User: The target is cytokinin riboside 5'-monophosphate phosphoribohydrolase from Alphaproteobacteria.

Target sequence: MDIKSLTIYCSSSNILDKKYYKLAREIGVFLSNQRITIIYGGGKVGLMGEISRSAIETGGKVIGVIPEFLNSKEIINYEISETIIVKDMSERKKKMYQLGDAFLILPGGSGTIEEATEIISWKLLNIHRKNIIIFNYCNFWDSLIKMYDEVKDENFANKNLQNICMNVETLKQFKILFQNEQN

Starting nanobody, numbered sequentially: QVQLVESGGGLAQAGGSLRLSCAASGRSIELYTVAWFRQPPGKEREFVAAGSGNGDRTYYADSVKGRFTISRDNAKNTVYLQMNSLKPEDTAVYYCAAYNAIITPKPKLYSYWGQGTQVTVSS

Predicted structure:
Amino acid sequence: MDIKSLTIYCSSSNILDKKYYKLAREIGVFLSNQRITIIYGGGKVGLMGEISRSAIETGGKVIGVIPEFLNSKEIINYEISETIIVKDMSERKKKMYQLGDAFLILPGGSGTIEEATEIISWKLLNIHRKNIIIFNYCNFWDSLIKMYDEVKDENFANKNLQNICMNVETLKQFKILFQNEQN
Amino acid sequence: QVQLVESGGGLAQAGGSLRLSCAASGRSIELYTVAWFRQPPGKEREFVAAGSGNGDRTYYADSVKGRFTISRDNAKNTVYLQMNSLKPEDTAVYYCAAYNAIITPKPKLYSYWGQGTQVTVSS
């Protein structure tokens, strides 16, 4: 996959198992070493904070998108390369979609699920052709993937998830997506 | 995008063993759940076994549990089905299939298929 920017959807929680923060840090380092600009929600805590911090520390470029009502010292990460302030949540989602050449879905809550299902739905409608990566770390997304499989199996959709998304479960598999397959 | 080629089929006697290979090209097989399906004579295709891309999960049909083992060698970009204690009812065309998601026994969810290899078990 040859891209210049990656939009990342992930949790803002500070109370997750340590393994999620380790993964987030490793992704930030990797993407920065690849010279891929990170597009994210602009926050300084949780997985958002870990990815943005590790990317900046590695010399990478990070762009945050924050709606006006979350424009505060307690939320905004002022250490990133650029912060874009937008009118509302609808414009935030639109701008994050527009800036990313592809999408990465990390573990997260209902907000992450909403973002993921929206960009999957948009791709099904041919609104975009961008790659969507589901990082099913420690089987976190198994139920979501199974739900989409059931949707296809019961004929509620013509395409299954593998026609829309790329699934990875490990950092090694994630890195493979950015390599040339020369075998 | 990934191409799959089965090999290792043939004739075996009941109680014997065979090892099937599913060689992948074009993409790393490590990205894929790989499953084996089989189509016995005059019957519909049925699930045999599957293994996840990272190698940490496997699932077997009840009819082959304890006799068949799925494994993979990422360096050779190949998945194997070791078939032991063969029975005449194991006679079928065996197919490997790849799916970039979680293990499922449902053939219609798999996007990439090999051409099949014949296994014949005589009594």

Model: All structures and outcomes here are computed predictions, scored at the interface rather than measured.

User: The first trial is A101E, in CDR3. What happens?

Model: The modelled interaction gets much weaker, so the start remains the working design. A101 only grazes the target's I145 and N167, and glutamate leaves no reliable pose. A longer, acidic side chain may fit poorly near the target's D149.

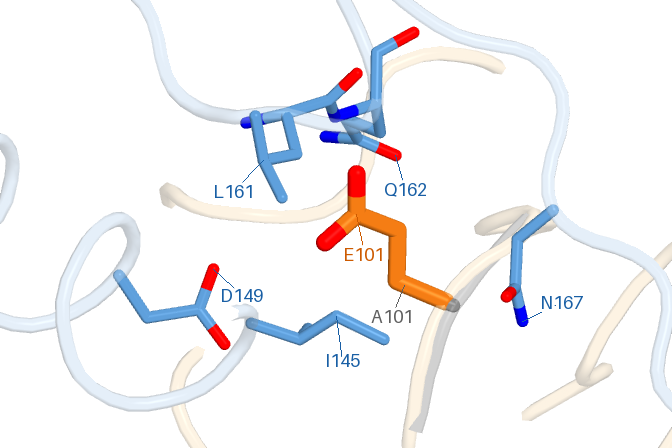
A101E near target I145, D149 and N167, with the old side chain gray, the new one orange and target residues blue. Throughout, dashed lines are the polar contacts of just the one model drawn; only those that persist from model to model count as bonds in the text.

User: What about L109F, also in CDR3?

Model: It is inferior by the score and is dropped. Like leucine, phenylalanine rests against the target's D149 and K152. It adds packing on D153 and N160 but loses backbone hydrogen bonds to N160 and Q162, perhaps because the ring displaces the loop.

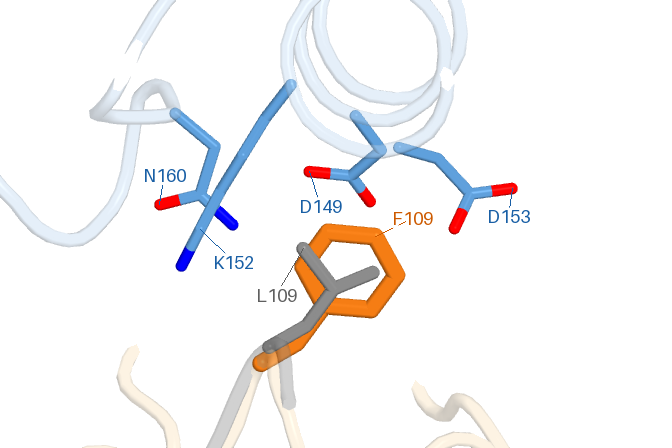
L109F with target D149, K152, D153 and N160.

User: And E30W, in CDR1?

Model: This is expected to be a far weaker binder, so E30 stays. Glutamate packs against the target's K172 and I176, forms a salt bridge with K172 and bonds through its backbone to Q173. Tryptophan gives no dependable pose, plausibly from added bulk and lost charge.

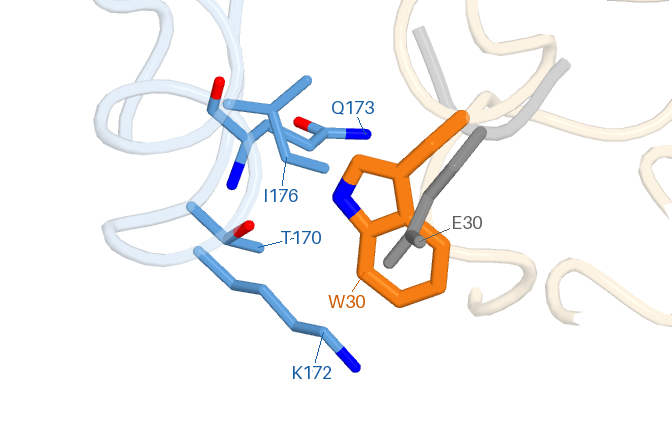
E30W with target K172, Q173 and I176.

User: How does N54S fare in CDR2?

Model: It is superior by the score and becomes the working design. Both side chains hydrogen-bond to the target's E169, so the local contacts don't explain the gain. Elsewhere, the binder's R27 gains a salt bridge with target E181.

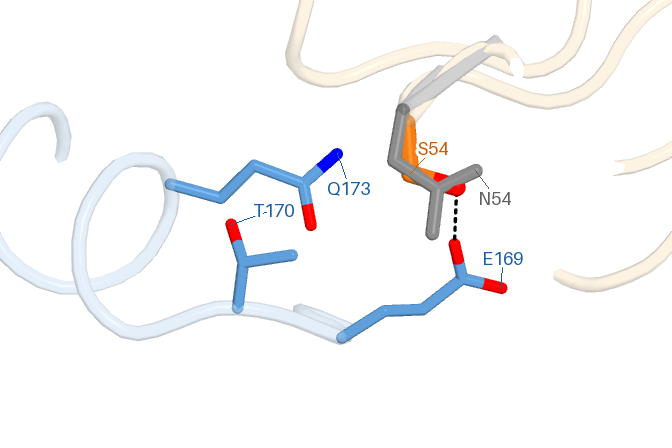
N54S with target E169, T170 and Q173.

User: What does L31M/Y110R do, across CDR1 and CDR3?

Model: The modelled interaction gets far weaker, and both edits are discarded. L31 nestles against the target's Q173, I176 and L177, while Y110 has no lasting target contact. The variant has no trustworthy pose, and neither edit can be singled out.

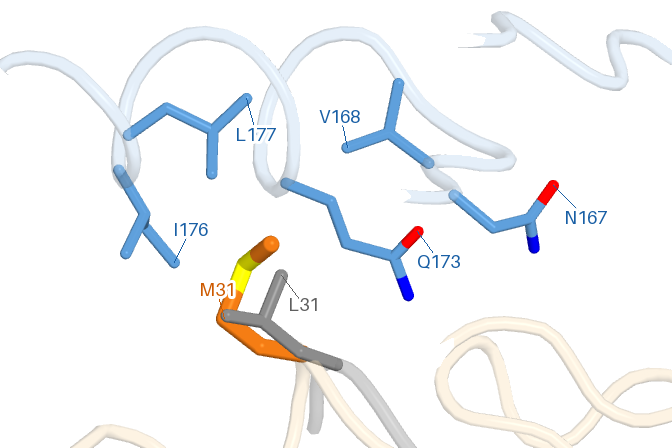
L31M with target Q173, I176 and L177.

User: What about K108R, in CDR3?

Model: The score is essentially unchanged, and K108 stays. Lysine lies against the target's D153 and hydrogen-bonds to its backbone. Arginine instead makes a salt bridge with D153 and a hydrogen bond to N155, but nearby positive K152 may offset those gains.

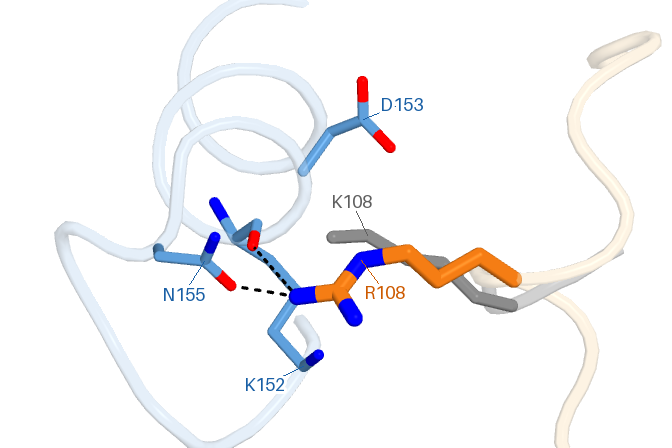
K108R with target K152, D153 and N155.

User: And the CDR3 pair I102E/L109K?

Model: It is far inferior by the score and is set aside. Lysine swaps leucine's packing for salt bridges with the target's D149 and D153. Glutamate gives up isoleucine's packing on target I145 and K146 and sits near the like-charged D142. The binder's R27, S54 and R57 also lose bonds, so the new bridges apparently cannot compensate.

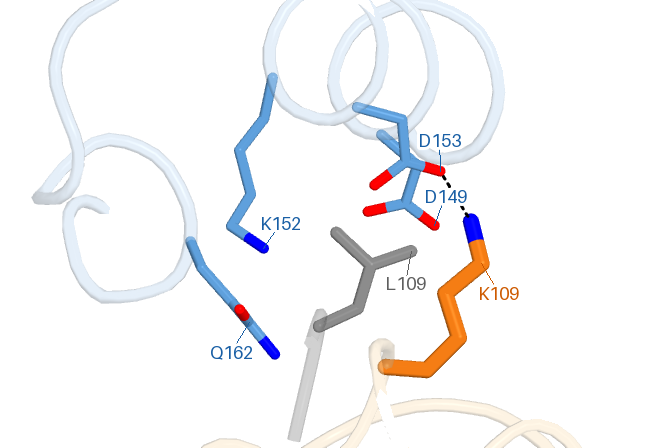
L109K with target D149, K152 and D153.

User: How about N100D/K108M, both in CDR3?

Model: A much weaker binder is expected, so neither is kept. N100 hydrogen-bonds to the backbone of target N167, and K108 to that of D153. Neither replacement side chain can donate such a bond, which may explain why no convincing pose emerges.

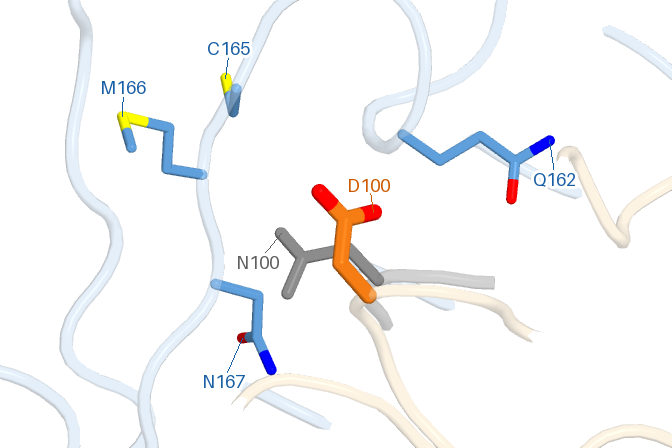
N100D with target C165, M166 and N167.

User: What happens with A101S/S111D, in the same loop?

Model: The modelled interaction gets stronger, and both join the working design. Serine adds a hydrogen bond to the target's D149, which alanine's side chain cannot make. Position 111 trades a hydrogen bond to target N163 for bonding and packing with Q162. The binder's S54 also gains a backbone bond to E169. Either edit could be responsible.

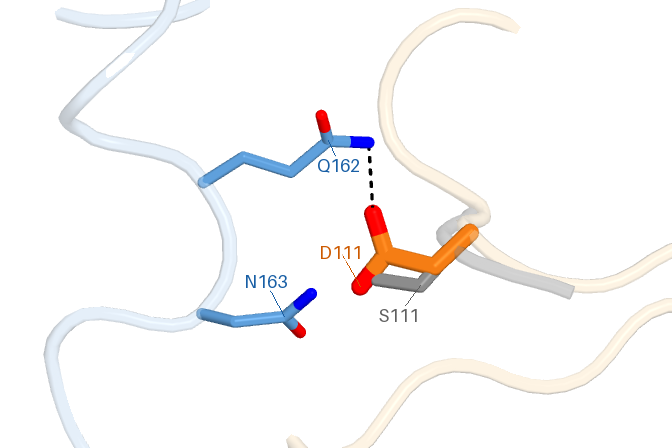
S111D with target Q162 and N163.

User: And N100T/K106H, again in CDR3?

Model: By the score it is far inferior, and it is discarded. N100 now packs on the target's M166 and N167 and hydrogen-bonds to N167, while K106 forms a salt bridge with D153. The variant has no reliable pose. Shorter threonine and mostly neutral histidine might each fail to keep those links.

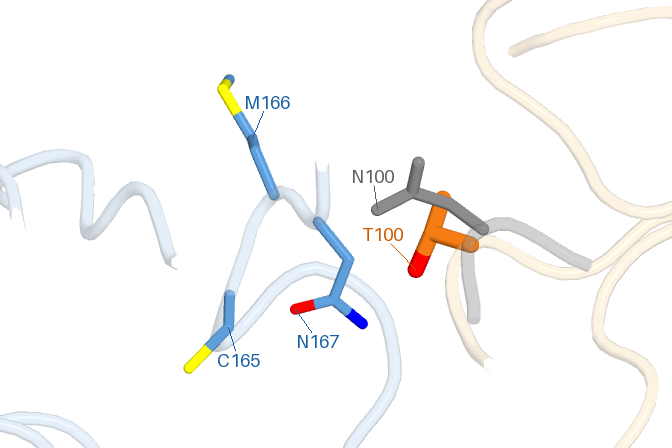
N100T with target C165, M166 and N167.

User: What about S54K/N100F, across CDR2 and CDR3?

Model: The modelled interaction gets much weaker, so the working design stands. Despite its positive charge, lysine loses serine's bonds to the target's E169 and lies against T170. Phenylalanine keeps packing on target M166 and makes a backbone bond to Q162, but loses the N167 bonds. The binder's S101 also lets go of D149.

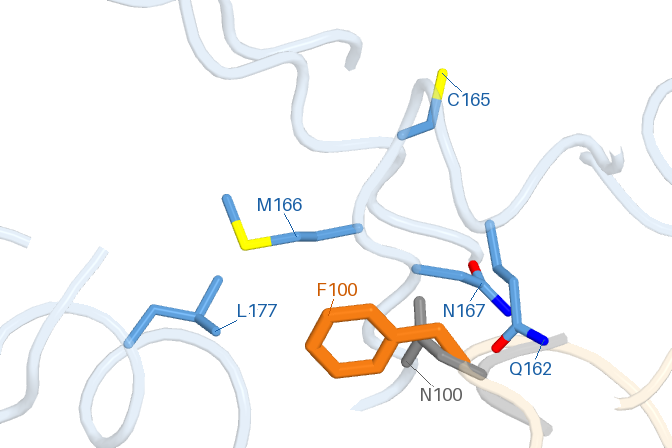
N100F with target Q162, M166 and N167.

User: How does S28T/Y99R fare, in CDR1 and CDR3?

Model: It is expected to be a stronger binder and becomes the working design. Threonine's extra methyl turns a glancing contact with target I176 into packing. Arginine replaces tyrosine's hydrogen bond and packing at the acidic D149 with a salt bridge, and also engages Q162. The binder's S101, L109 and D111 gain contacts while S54 and N100 lose some. The credit cannot be divided between the edits.

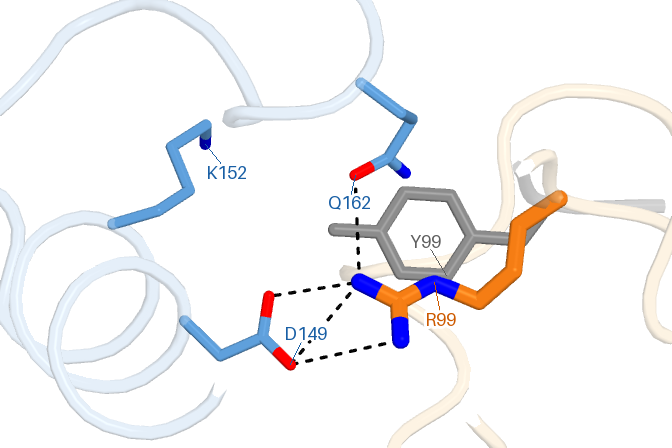
Y99R with target D149, K152 and Q162.

User: What does L31Y do in CDR1?

Model: It is far inferior by the score, so L31 stays. Tyrosine touches the same target residues, Q173, I176 and L177, but the binder's E30 loses packing on K172 and R99 loses Q162. The larger ring may push the binder out of position.

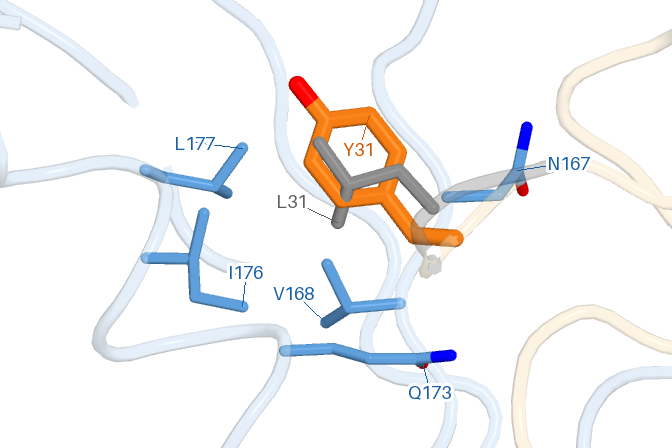
L31Y with target Q173, I176 and L177.

User: And T28F, in the same loop?

Model: The modelled interaction gets weaker, and T28 is retained. Both residues rest on the target's I176. The binder's N100 regains contacts, but R99 and S101 lose Q162, and R99 nears the positive K152. Bulk here may shift CDR3 indirectly.

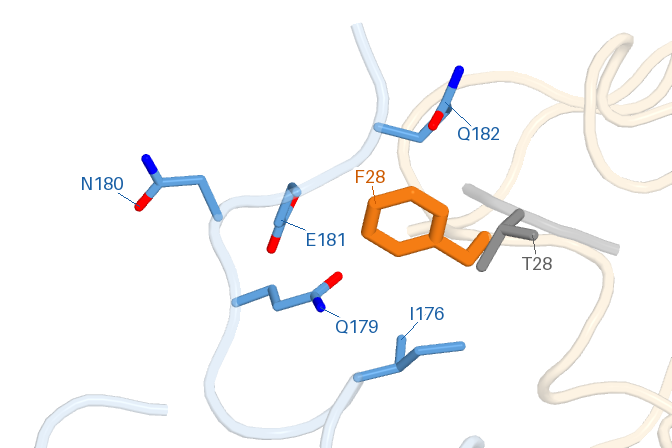
T28F with target I176, N180 and E181.

User: What about I102G, in CDR3?

Model: A weaker binder is expected, so I102 stays. Glycine has no side chain to cover the target's I145 and K146. That lost hydrophobic packing probably outweighs a backbone bond regained between binder N100 and target N167.

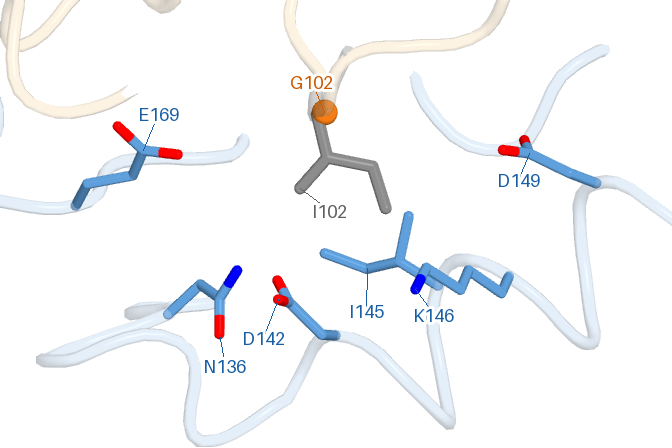
I102G with target I145 and K146.

User: How about G53Y, in CDR2?

Model: It is inferior by the score and is dropped. Glycine just brushes the target's Q173, whereas tyrosine bonds to it through the backbone and packs on N167, V168 and E169. The cost may lie elsewhere: the binder's D56 nears the like-charged E169, and E30 loses packing on K172.

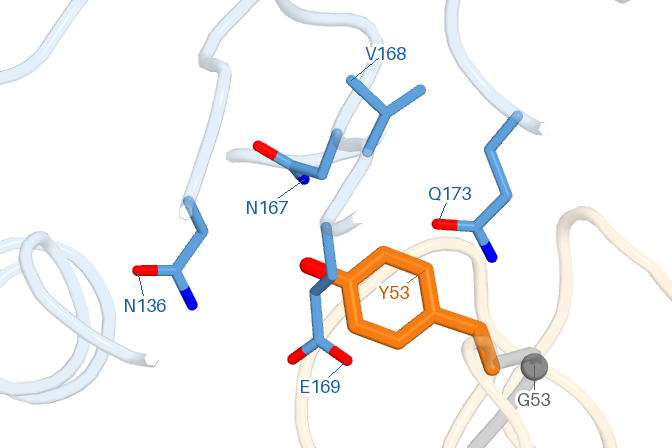
G53Y with target N167, V168, E169 and Q173.

User: And L31F/S52Y, across CDR1 and CDR2?

Model: The modelled interaction gets far weaker, and neither is kept. Serine scarcely meets the target's E169, while tyrosine packs on it and hydrogen-bonds to both it and N167. However, phenylalanine keeps Q173 and I176 but loses L177, and the binder's E30 loses its packing and backbone bond. Crowding by either ring is possible.

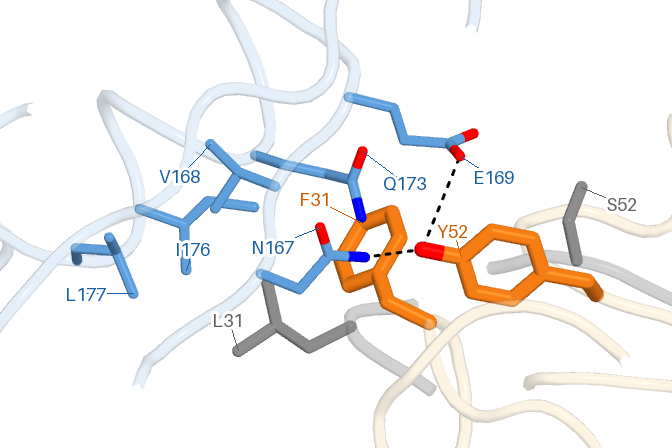
L31F/S52Y with target N167, E169, Q173, I176 and L177.

User: Which design is best overall?

Model: The one carrying S28T/N54S/Y99R/A101S/S111D. It is expected to be a far stronger binder than the start, and its interface is predicted with confidence.

Final sequence: QVQLVESGGGLAQAGGSLRLSCAASGRTIELYTVAWFRQPPGKEREFVAAGSGSGDRTYYADSVKGRFTISRDNAKNTVYLQMNSLKPEDTAVYYCAARNSIITPKPKLYDYWGQGTQVTVSS

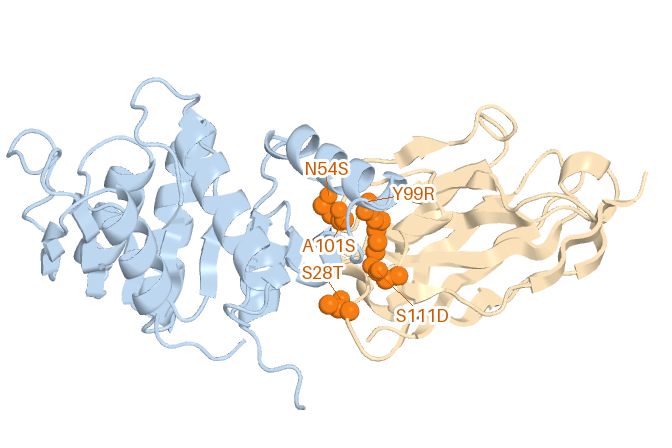
The final complex, with the target pale blue, the binder pale orange and side chains that differ from the start as orange spheres.

User: What does this target want from a binder?

Model: The predictions favor modest-sized side chains against the target's helix at K172 to L177: threonine at binder position 28, leucine at 31 and an acidic E30 facing K172. Binder I102 and L109 supply aliphatic packing, on I145 and K146 and on D149 and K152 respectively.

They also favor positive charges opposite the target's acids, with binder R57 at D142 and E169, R99 at D149, and K106 at E150 and D153. Position 108 accepts lysine or arginine. Compact polar residues complete the interface: S54 at target E169, N100 at N167, and S101 and D111 around Q162, though these last two are only tested together.

The predictions argue against aromatic rings at binder positions 28, 30, 31, 53 and 109, glutamate at 101 and loss of the side chain at 102. Every variant replacing N100 also scores much worse, although each carries a second edit. New contacts are best judged alongside the existing ones they disturb.